# A minibinder against a Peptidase S26 domain: replacements across the interface

The target was a Peptidase S26 domain-containing protein from Streptosporangiaceae, a member of the family that includes the signal peptidases, which cleave signal peptides from exported proteins. The sequence used may be one domain of a longer protein.

Target sequence: MWYLVILSAVIAGGLAVARRRLVIVQVTGPSMLPVYRSGDRVLIRRVAGSRLRRGQVVVFESALEGRWRTGPLSAPKDSKWLIKRVAALPGDPVPPKVTHAVNAPEGALVPEGRLVVIGDGPASADSRNWGYLPADRVLGVVVRRLSPAEGSGVSS

The site combined strand residues L82 and K84, the loop around G29–S31, the loop running from P122 to W130, and a helical stretch containing K97, H100 and A101. It offered small residues, exposed positive charge and a few polar groups.

The binder was a 63-residue minibinder with three helices facing the target. Its starting version had no reliably modelled placement, so its contacts could not be described.

Starting binder: EEEIDFKDKDPKKLSESEMRAFFKQYNEAIWGDGGDEKSKYYYNIMKELQKSPRFRKIMEEYQ

Here is the predicted structure of the unmutated complex.
């Protein structure tokens, strides 16, 4: 009897912690077409920068008038959120298609606290244009698309 | 249609249509082949355009 009560409490506690790390955001722009469309709602797991992996799709706070904000992230409703795929992590080589945007010499590594992100879509403003993404602007990784599936064939 | 040549164009005088064409050509030019002379040519123009508020507004469409 008490084993089941203890097990249930552990499970409930774990679910409560997991729920605090999940956020729903609406993303904008064509940069991840056809997988994600402007206006799609996505489920995000909040992630510290050390938990990112190359190839993950991340959501981050957009720059304001060409400048990255510093400090805590804005509330989800108070900012514009962008979605891109992680192409390189700290310690990875800077991708050749990004080297000019960051003034990196051949063979340079991505610095600590920085990421390289690139959109999947045919038209994307990303690290190829504006260089590194500060890792502290990342809200988290996309777990699942929540929008209606019309026209989408991609599983997450 | 035909790729637009930006060699002889003043970046400060591009139309919105030319700016959009440039941005698409820039992305195609550096896909997988970065570090060549073509990529350097396009990036130098991109650096000039990014100083322009007009171009920055257009880039917001592709975020």
């Amino acid at each position: 009897m008490w084993y089941l009560v203890i097990l249930s409490a552990v499970i409930a506690g774990g679910l409560a912690v997991a729920r605090r790390r999940l956020v729903i955001v609406q993303v904008t722009g064509p940069s991840m077409l056809p997988v994600y469309r402007s206006g799609d709602r996505v489920l995000i797991r909040r992630v510290a920068g050390s938990r990112l992996r190359r190839g993950q799709v991340v959501v981050f706070e957009s720059a304001l008038e060409g400048r990255w904000r510093t400090g805590p992230l804005s509330a989800p409703k108070d900012s514009k959120w962008l979605i891109k795929r992680v192409a390189a992590l700290p310690g990875d080589p800077v991708p050749p298609k990004v080297t000019h945007a960051v003034n990196a010499p051949e063979g340079a590594l991505v610095p600590e606290g920085r990421l390289v992100v690139i959109g999947d879509g045919p038209a994307s403003a990303d690290s190829r244009n504006w260089g590194y993404l500060p890792a502290d602007r990342v809200l988290g990784v996309v777990v699942r698309r929540l929008s209606p599936a019309e026209g989408s064939g991609v599983s997450s | 249609e035909e790729e637009i040549d930006f060699k002889d164009k003043d970046p400060k005088k591009l139309s919105e249509s030319e700016m959009r064409a440039f941005f698409k050509q820039y992305n195609e030019a550096i896909w997988g082949d970065g570090g060549d002379e073509k990529s350097k040519y396009y990036y130098n123009i991109m650096k000039e355009l990014q100083k322009s508020p007009r171009f920055r507004k257009i880039m917001e469409e592709y975020q």

Nothing here was measured at the bench: the structures and the effects on binding were all computed. Each round was compared with the current lead, the best design up to that point.

## Helix 1 and its neighbours

Round 1 combined N27S in helix 1, R56K in helix 3 and Q63M at the chain end. The old contacts were unknown. After N27S/R56K/Q63M, the binder was predicted to hold the target more loosely than the current lead did, which therefore stayed. The new version had no reliable placement either, so the contacts offered no explanation.

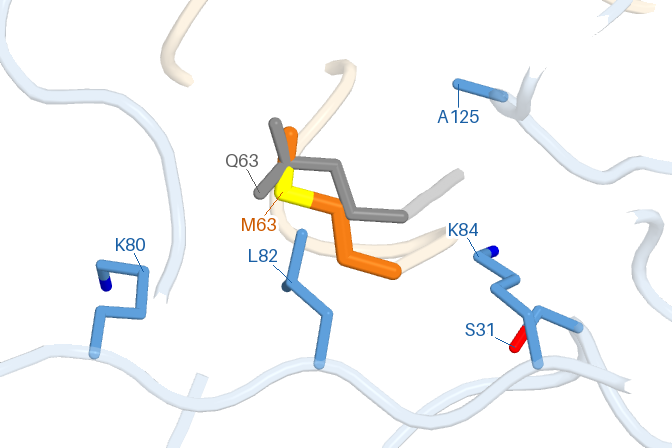
Close-up of Q63M, with the old side chain in gray, the new one in orange and target residues, including K80 and L82, in blue. The close-ups each come from a single predicted structure, whose polar contacts are dashed; the text goes by what most predictions agree on, which may be fewer bonds.

Round 2 made one replacement, W31D, near the end of helix 1. What W31 had touched was again unknown. With W31D, predicted binding improved, and the design became the current lead. D31 formed a salt bridge with the target's K97; placing a negative charge by a lysine probably helped.

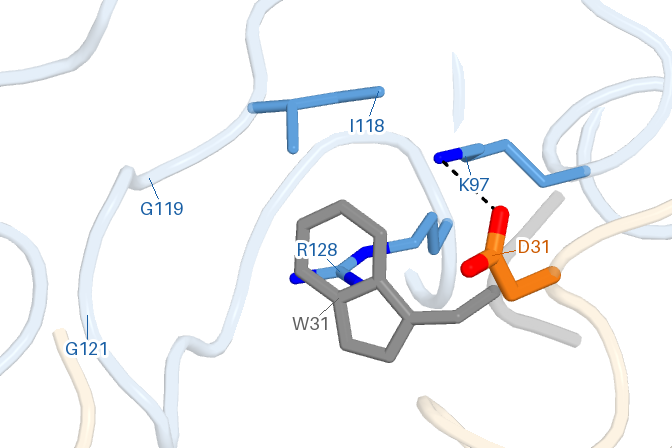
Close-up of W31D, with target residues including K97 and R128.

Round 3 joined G34M, in the loop after helix 1, to Y43N and Q50E in helix 2. G34 had made no steady contact, Y43 had packed against the target's H100 and A101, and the side chain of Q50 had hydrogen-bonded to the backbone of N129. G34M/Y43N/Q50E was expected to weaken binding greatly, and the lead was kept. No dependable placement remained. Losing the aromatic ring at 43 may have contributed, but the three effects could not be separated.

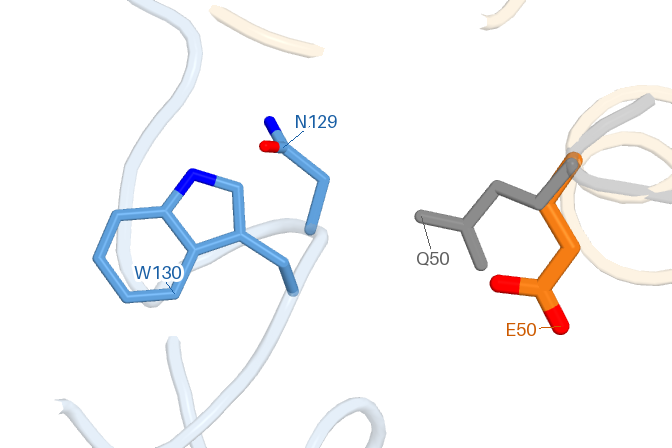
Close-up of Q50E, the variant laid onto the earlier design's pose, with target residues N129 and W130.

## The chain end and the small-residue loop

Round 4 tested Q63Y alone. Q63, the binder's last residue, had hydrogen-bonded to the target's S31 through its own backbone and packed against L82. After Q63Y, the binder was predicted to grip the target more loosely than the current lead did, and the replacement was dropped. The model no longer settled on a placement. Tyrosine lacks glutamine's amide, which may matter here, although the earlier contacts did not show that group in use.

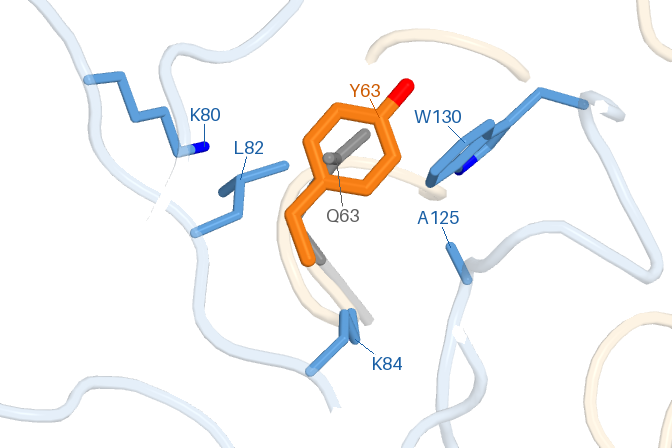
Close-up of Q63Y, with target residues including K80, L82 and K84.

Round 5 combined F23Y and G32S in helix 1 with K40L in helix 2. F23 had packed against the target's A123, S124 and A125; G32 had made no steady contact, and K40 had only grazed H100. With F23Y/G32S/K40L, predicted binding weakened, and the lead did not change. Y23 hydrogen-bonded to the backbone of A123, S124 and A125 but packed only against A123, while L40 packed against H100. N27 lost its hydrogen bond to the backbone of S124. Reduced packing at 23 may have outweighed the gains, but the replacements were not tested separately.

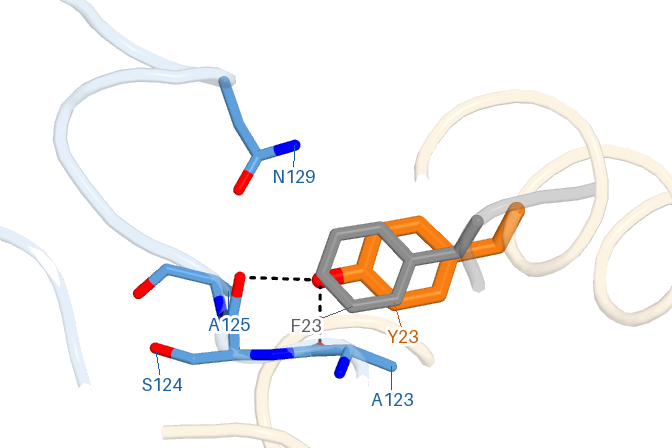
Close-up of F23Y, with target residues A123, S124, A125 and N129.

Round 6 replaced Y62, in helix 3, with phenylalanine. Y62 had packed against A123 and S124 and shared a backbone-to-backbone hydrogen bond with A125. Y62F was expected to leave binding about as it was, and it was not carried forward. All the listed contacts persisted, suggesting that the ring mattered more than the hydroxyl.

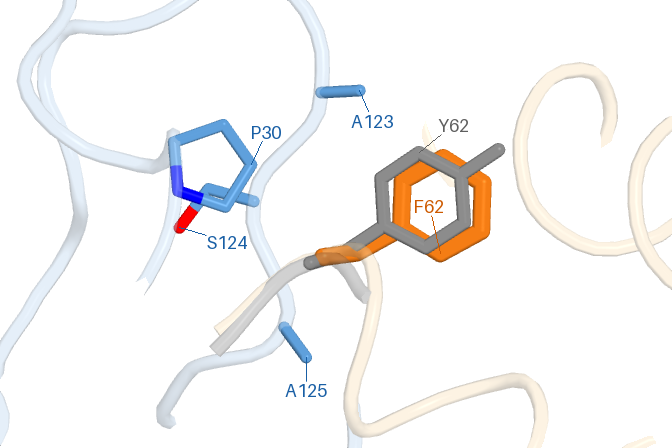
Close-up of Y62F, with target residues P30, A123, S124 and A125.

Round 7 brought together I30W, G32W and Q63M. I30 had packed against the target's K97 and R128, G32 had no steady contact, and Q63 still bonded to S31 and packed against L82. After I30W/G32W/Q63M, the binder was predicted to hold on less tightly than the lead, which remained in place. The placement became unreliable. Two bulky tryptophans may have been hard to fit, but the change at 63 could also have contributed.

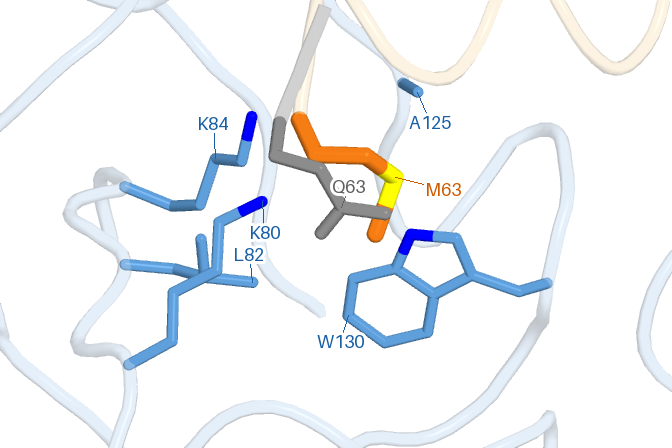
Close-up of Q63M, with target residues including K80, L82 and A125.

## Helix 3 and its edge

Round 8 tested E61R. E61 had lightly touched G29 and P30 of the target. With E61R, predicted binding held steady, and the lead was left unaltered. R61 kept only a light touch on P30, so even a reversal of charge probably had little to act on.

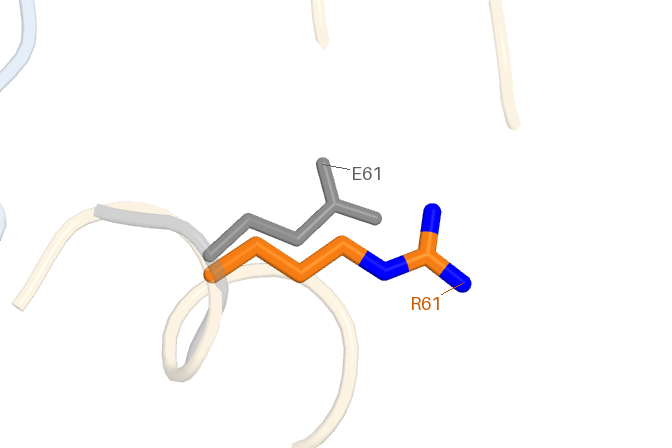
Close-up of E61R, where no target residue is close enough to be drawn.

Round 9 returned to position 62 with Y62E. The tyrosine still packed against A123 and S124 and bonded through its backbone to A125. Y62E was expected to weaken binding severely, and it was rejected. The reliable placement disappeared. A charged side chain probably could not replace an aromatic ring against these small residues.

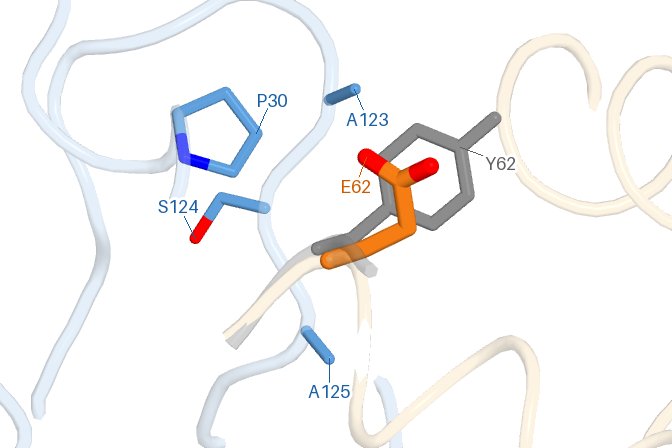
Close-up of Y62E, with target residues P30, A123, S124 and A125.

Round 10 joined G32E and Y43H to Y62F. G32 had no steady contact, Y43 packed against H100 and A101, and Y62 had the contacts just described. After G32E/Y43H/Y62F, the binder was predicted to hold the target about as tightly as the lead did, and the lead was retained. E32 still made no steady contact, H43 packed only against H100, and F62 preserved its predecessor's contacts. The backbone bond from Q63 to S31 was lost. The contacts alone did not explain why the overall effect was neutral.

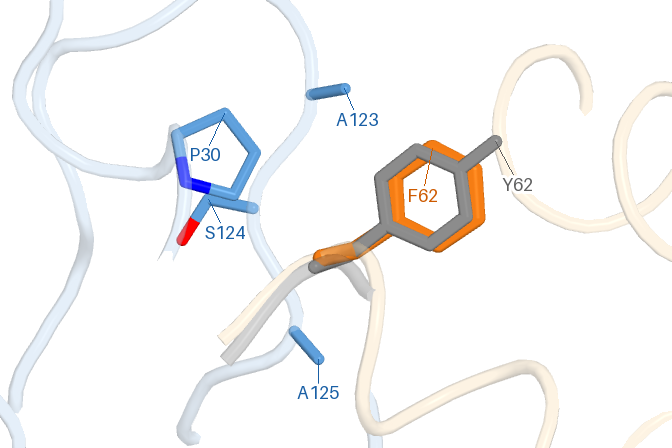
Close-up of Y62F, with target residues P30, A123, S124 and A125.

## Where helices 1 and 2 meet the target

Round 11 combined N27Q, I30L and Y43W. The side chain of N27 had hydrogen-bonded to the backbone of S124 and to N129; I30 had packed against K97 and R128, and Y43 against H100 and A101. With N27Q/I30L/Y43W, predicted binding improved, and all three replacements entered the new current lead. Q27 made only light contacts, and L30 packed against K97 alone, but W43 reached N129 as well as H100 and A101. Q50 now packed against N129, and Q63 shared a backbone-to-backbone bond with S31. Tryptophan's larger aromatic surface may have helped, though the trio did not isolate it.

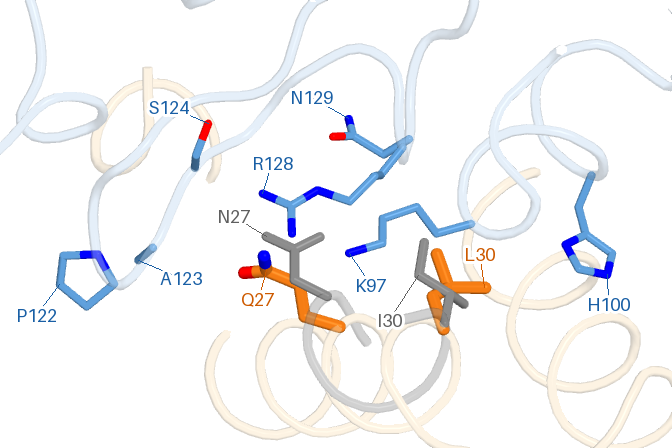
Close-up of N27Q and I30L, with target residues including K97, S124, R128 and N129.

Round 12 tried Y62F on this new background, where Y62 still packed against A123 and S124 and bonded to A125. Y62F was expected to leave binding essentially unchanged, and the lead kept its tyrosine. F62 repeated those contacts, and K40 gained packing against H100. As before, the hydroxyl seemed dispensable.

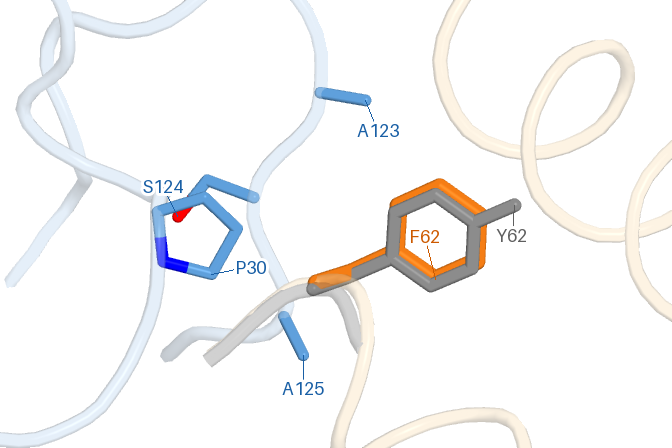
Close-up of Y62F, with target residues P30, A123, S124 and A125.

Round 13 replaced W43 with histidine. The tryptophan had packed against H100, A101 and N129. After W43H, the binder was predicted to hold the target far more loosely than the lead, so W43 stayed. H43 still met H100 and A101 but not N129; M46 and Q50 also lost their contacts with N129. The smaller ring probably left this area less well covered.

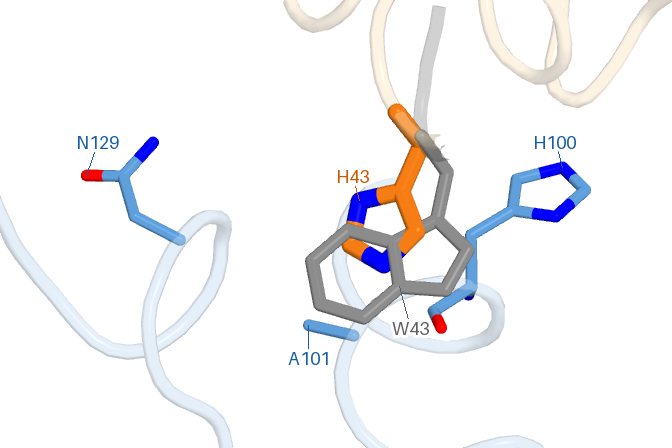
Close-up of W43H, with target residues H100, A101 and N129.

## Helix 3, helix 1 and the connecting loop

Round 14 tested E60D in helix 3. E60 had lightly touched the target's K80. With E60D, predicted binding stayed about level, and the lead was unchanged. D60 made the same light contact, consistent with the retained negative charge and a minor role for this position.

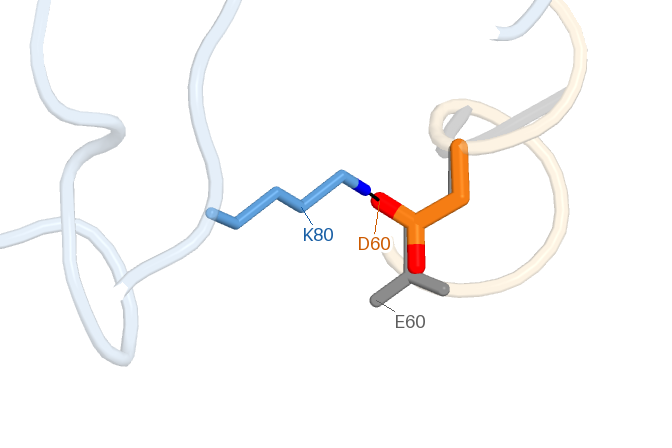
Close-up of E60D, with target residue K80.

Round 15 combined Q27L, D36G and Y62F. Q27 had lightly touched P122, A123, S124 and R128; D36, in the loop between helices 1 and 2, had hydrogen-bonded to H100; Y62 had its usual contacts. Q27L/D36G/Y62F was expected to improve binding, and the triple replacement became the current lead. L27 packed against A123 and R128, and F62 kept the contacts of Y62. G36 only brushed H100, but G35 now bonded to H100 through its backbone. F23 gained packing against N129 and K40 against H100, while D31 lost a salt bridge with R128. Better nonpolar packing at 27 may have helped, but its effect was not separated from that of D36G.

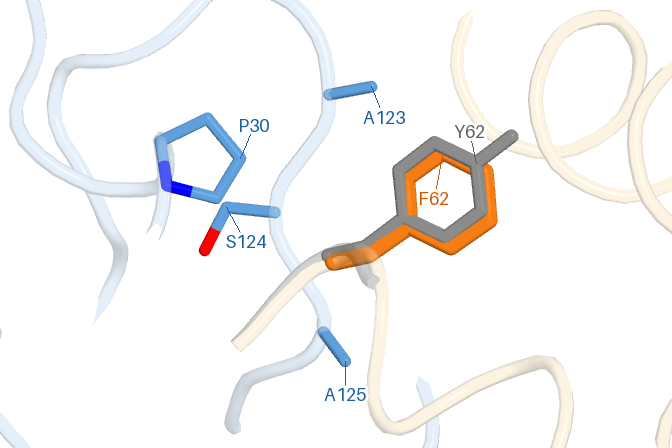
Close-up of Y62F, with target residues P30, A123, S124 and A125.

## Aromatic contacts, the chain end and the loop

Round 16 joined F23S, D31E and F62S. F23 had packed against A123, S124, A125 and N129; D31 held its salt bridge with K97; F62 packed against A123 and S124 and bonded through its backbone to A125. After F23S/D31E/F62S, the binder was predicted to cling far more loosely than the lead, which was kept. No reliable placement survived. Losing two aromatic rings was a likely cause, although the share due to D31E was unknown.

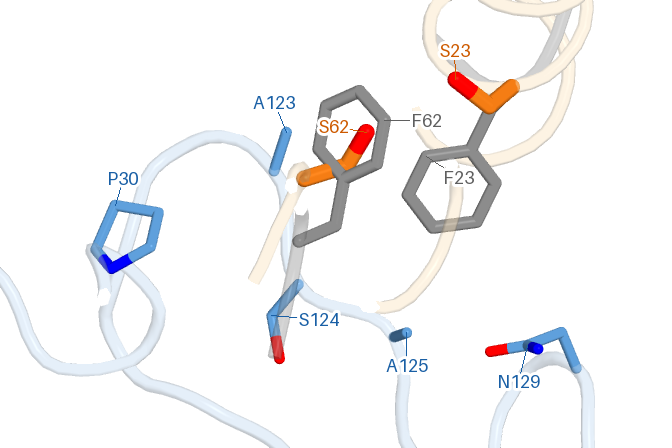
Close-up of F62S and F23S, the variant laid onto the earlier design's pose, with target residues including A123, S124 and N129.

Round 17 tested Q63L alone. By now Q63 shared a backbone bond with S31, hydrogen-bonded to K80 and packed against L82. With Q63L, predicted binding weakened sharply, and glutamine was retained. L63 kept the S31 and L82 contacts but lost the bond to K80, which a leucine side chain cannot make. Y26 and W43 also stopped packing against N129.

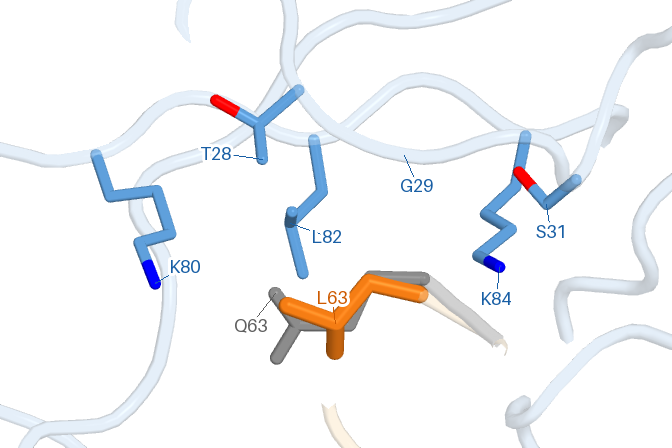
Close-up of Q63L, with target residues including S31, K80 and L82.

Round 18 combined L27Q, G35Q and M46Y. L27 had packed against A123 and R128, G35 had bonded to H100 through its backbone, and M46 had packed against N129. L27Q/G35Q/M46Y was expected to weaken binding greatly, and the lead stood. Q27 hydrogen-bonded to N129 and to the backbone of S124, Q35 packed against P96 and E106, and Y46 still packed against N129. D31 regained its salt bridge with R128, but G35's bond was gone, as were Y26's contacts with R128 and N129. These losses may have outweighed the new polar contacts, with no single replacement identifiable as the cause.

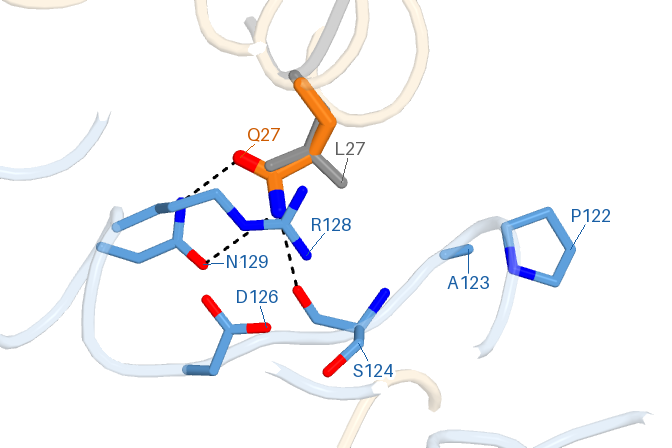
Close-up of L27Q, with target residues including A123, S124, R128 and N129.

Round 19 combined F23Y, G35Y and E61R. F23 had packed against A123, S124, A125 and N129, G35 had its backbone bond to H100, and E61 had grazed P30. After F23Y/G35Y/E61R, the binder was predicted to hold on far less tightly than the lead, which was not replaced. The placement was no longer reliable. E61R had been neutral alone on an earlier lead, so positions 23 and 35 were the likelier sources, but they were not separated.

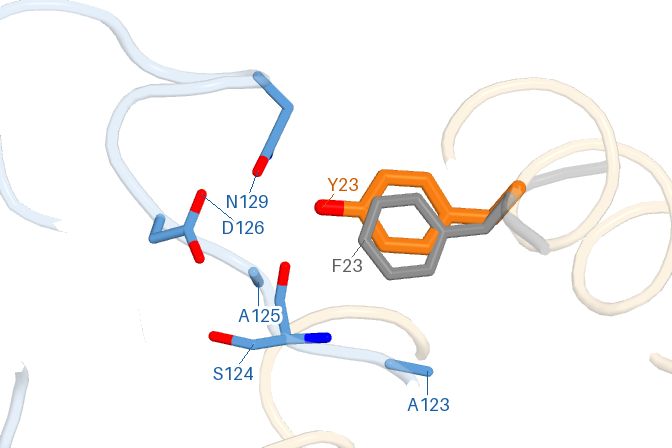
Close-up of F23Y, the variant laid onto the earlier design's pose, with target residues including A123, S124, A125 and N129.

## The final design and what this target wants

The lead from round 15 remained the best design, with predicted binding far better than the starting binder's and a confidently modelled interface.

Final binder: EEEIDFKDKDPKKLSESEMRAFFKQYLEALDGDGGGEKSKYYWNIMKELQKSPRFRKIMEEFQ

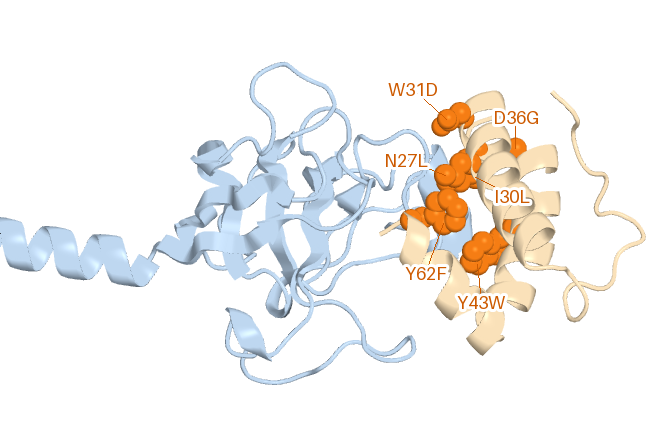
The whole final complex, with the target in pale blue, the binder in pale orange and the side chains that differ from the start as orange spheres.

The predictions favored aromatic side chains against the target's small-residue loop. At position 62, phenylalanine and tyrosine were interchangeable, whereas glutamate alone was strongly unfavorable. F23 served the same loop; tyrosine or serine there appeared only in weaker combinations, so neither was judged alone. W43 covered H100, A101 and N129, and histidine was a clearly poorer substitute in that setting.

Near K97, the predictions favored aspartate at 31 over tryptophan; glutamate was tried only alongside other replacements. Leucine at 27 and 30 supplied nonpolar packing in the final design, but its separate value at either position was not established.

At the chain end, glutamine was the consistent choice. Tyrosine and leucine each weakened predicted binding alone, and methionine appeared only in weaker combinations. Q50 provided polar contacts with N129, while G35 contributed a backbone bond to H100; replacements at both positions came only in much weaker combinations, so caution there is reasonable but not proven necessary.

The predictions therefore advise against placing charge at 62, shrinking the ring at 43 or giving up glutamine at 63. Positions 60 and 61, which barely touched the target, tolerated the single replacements tried and offered little evident leverage.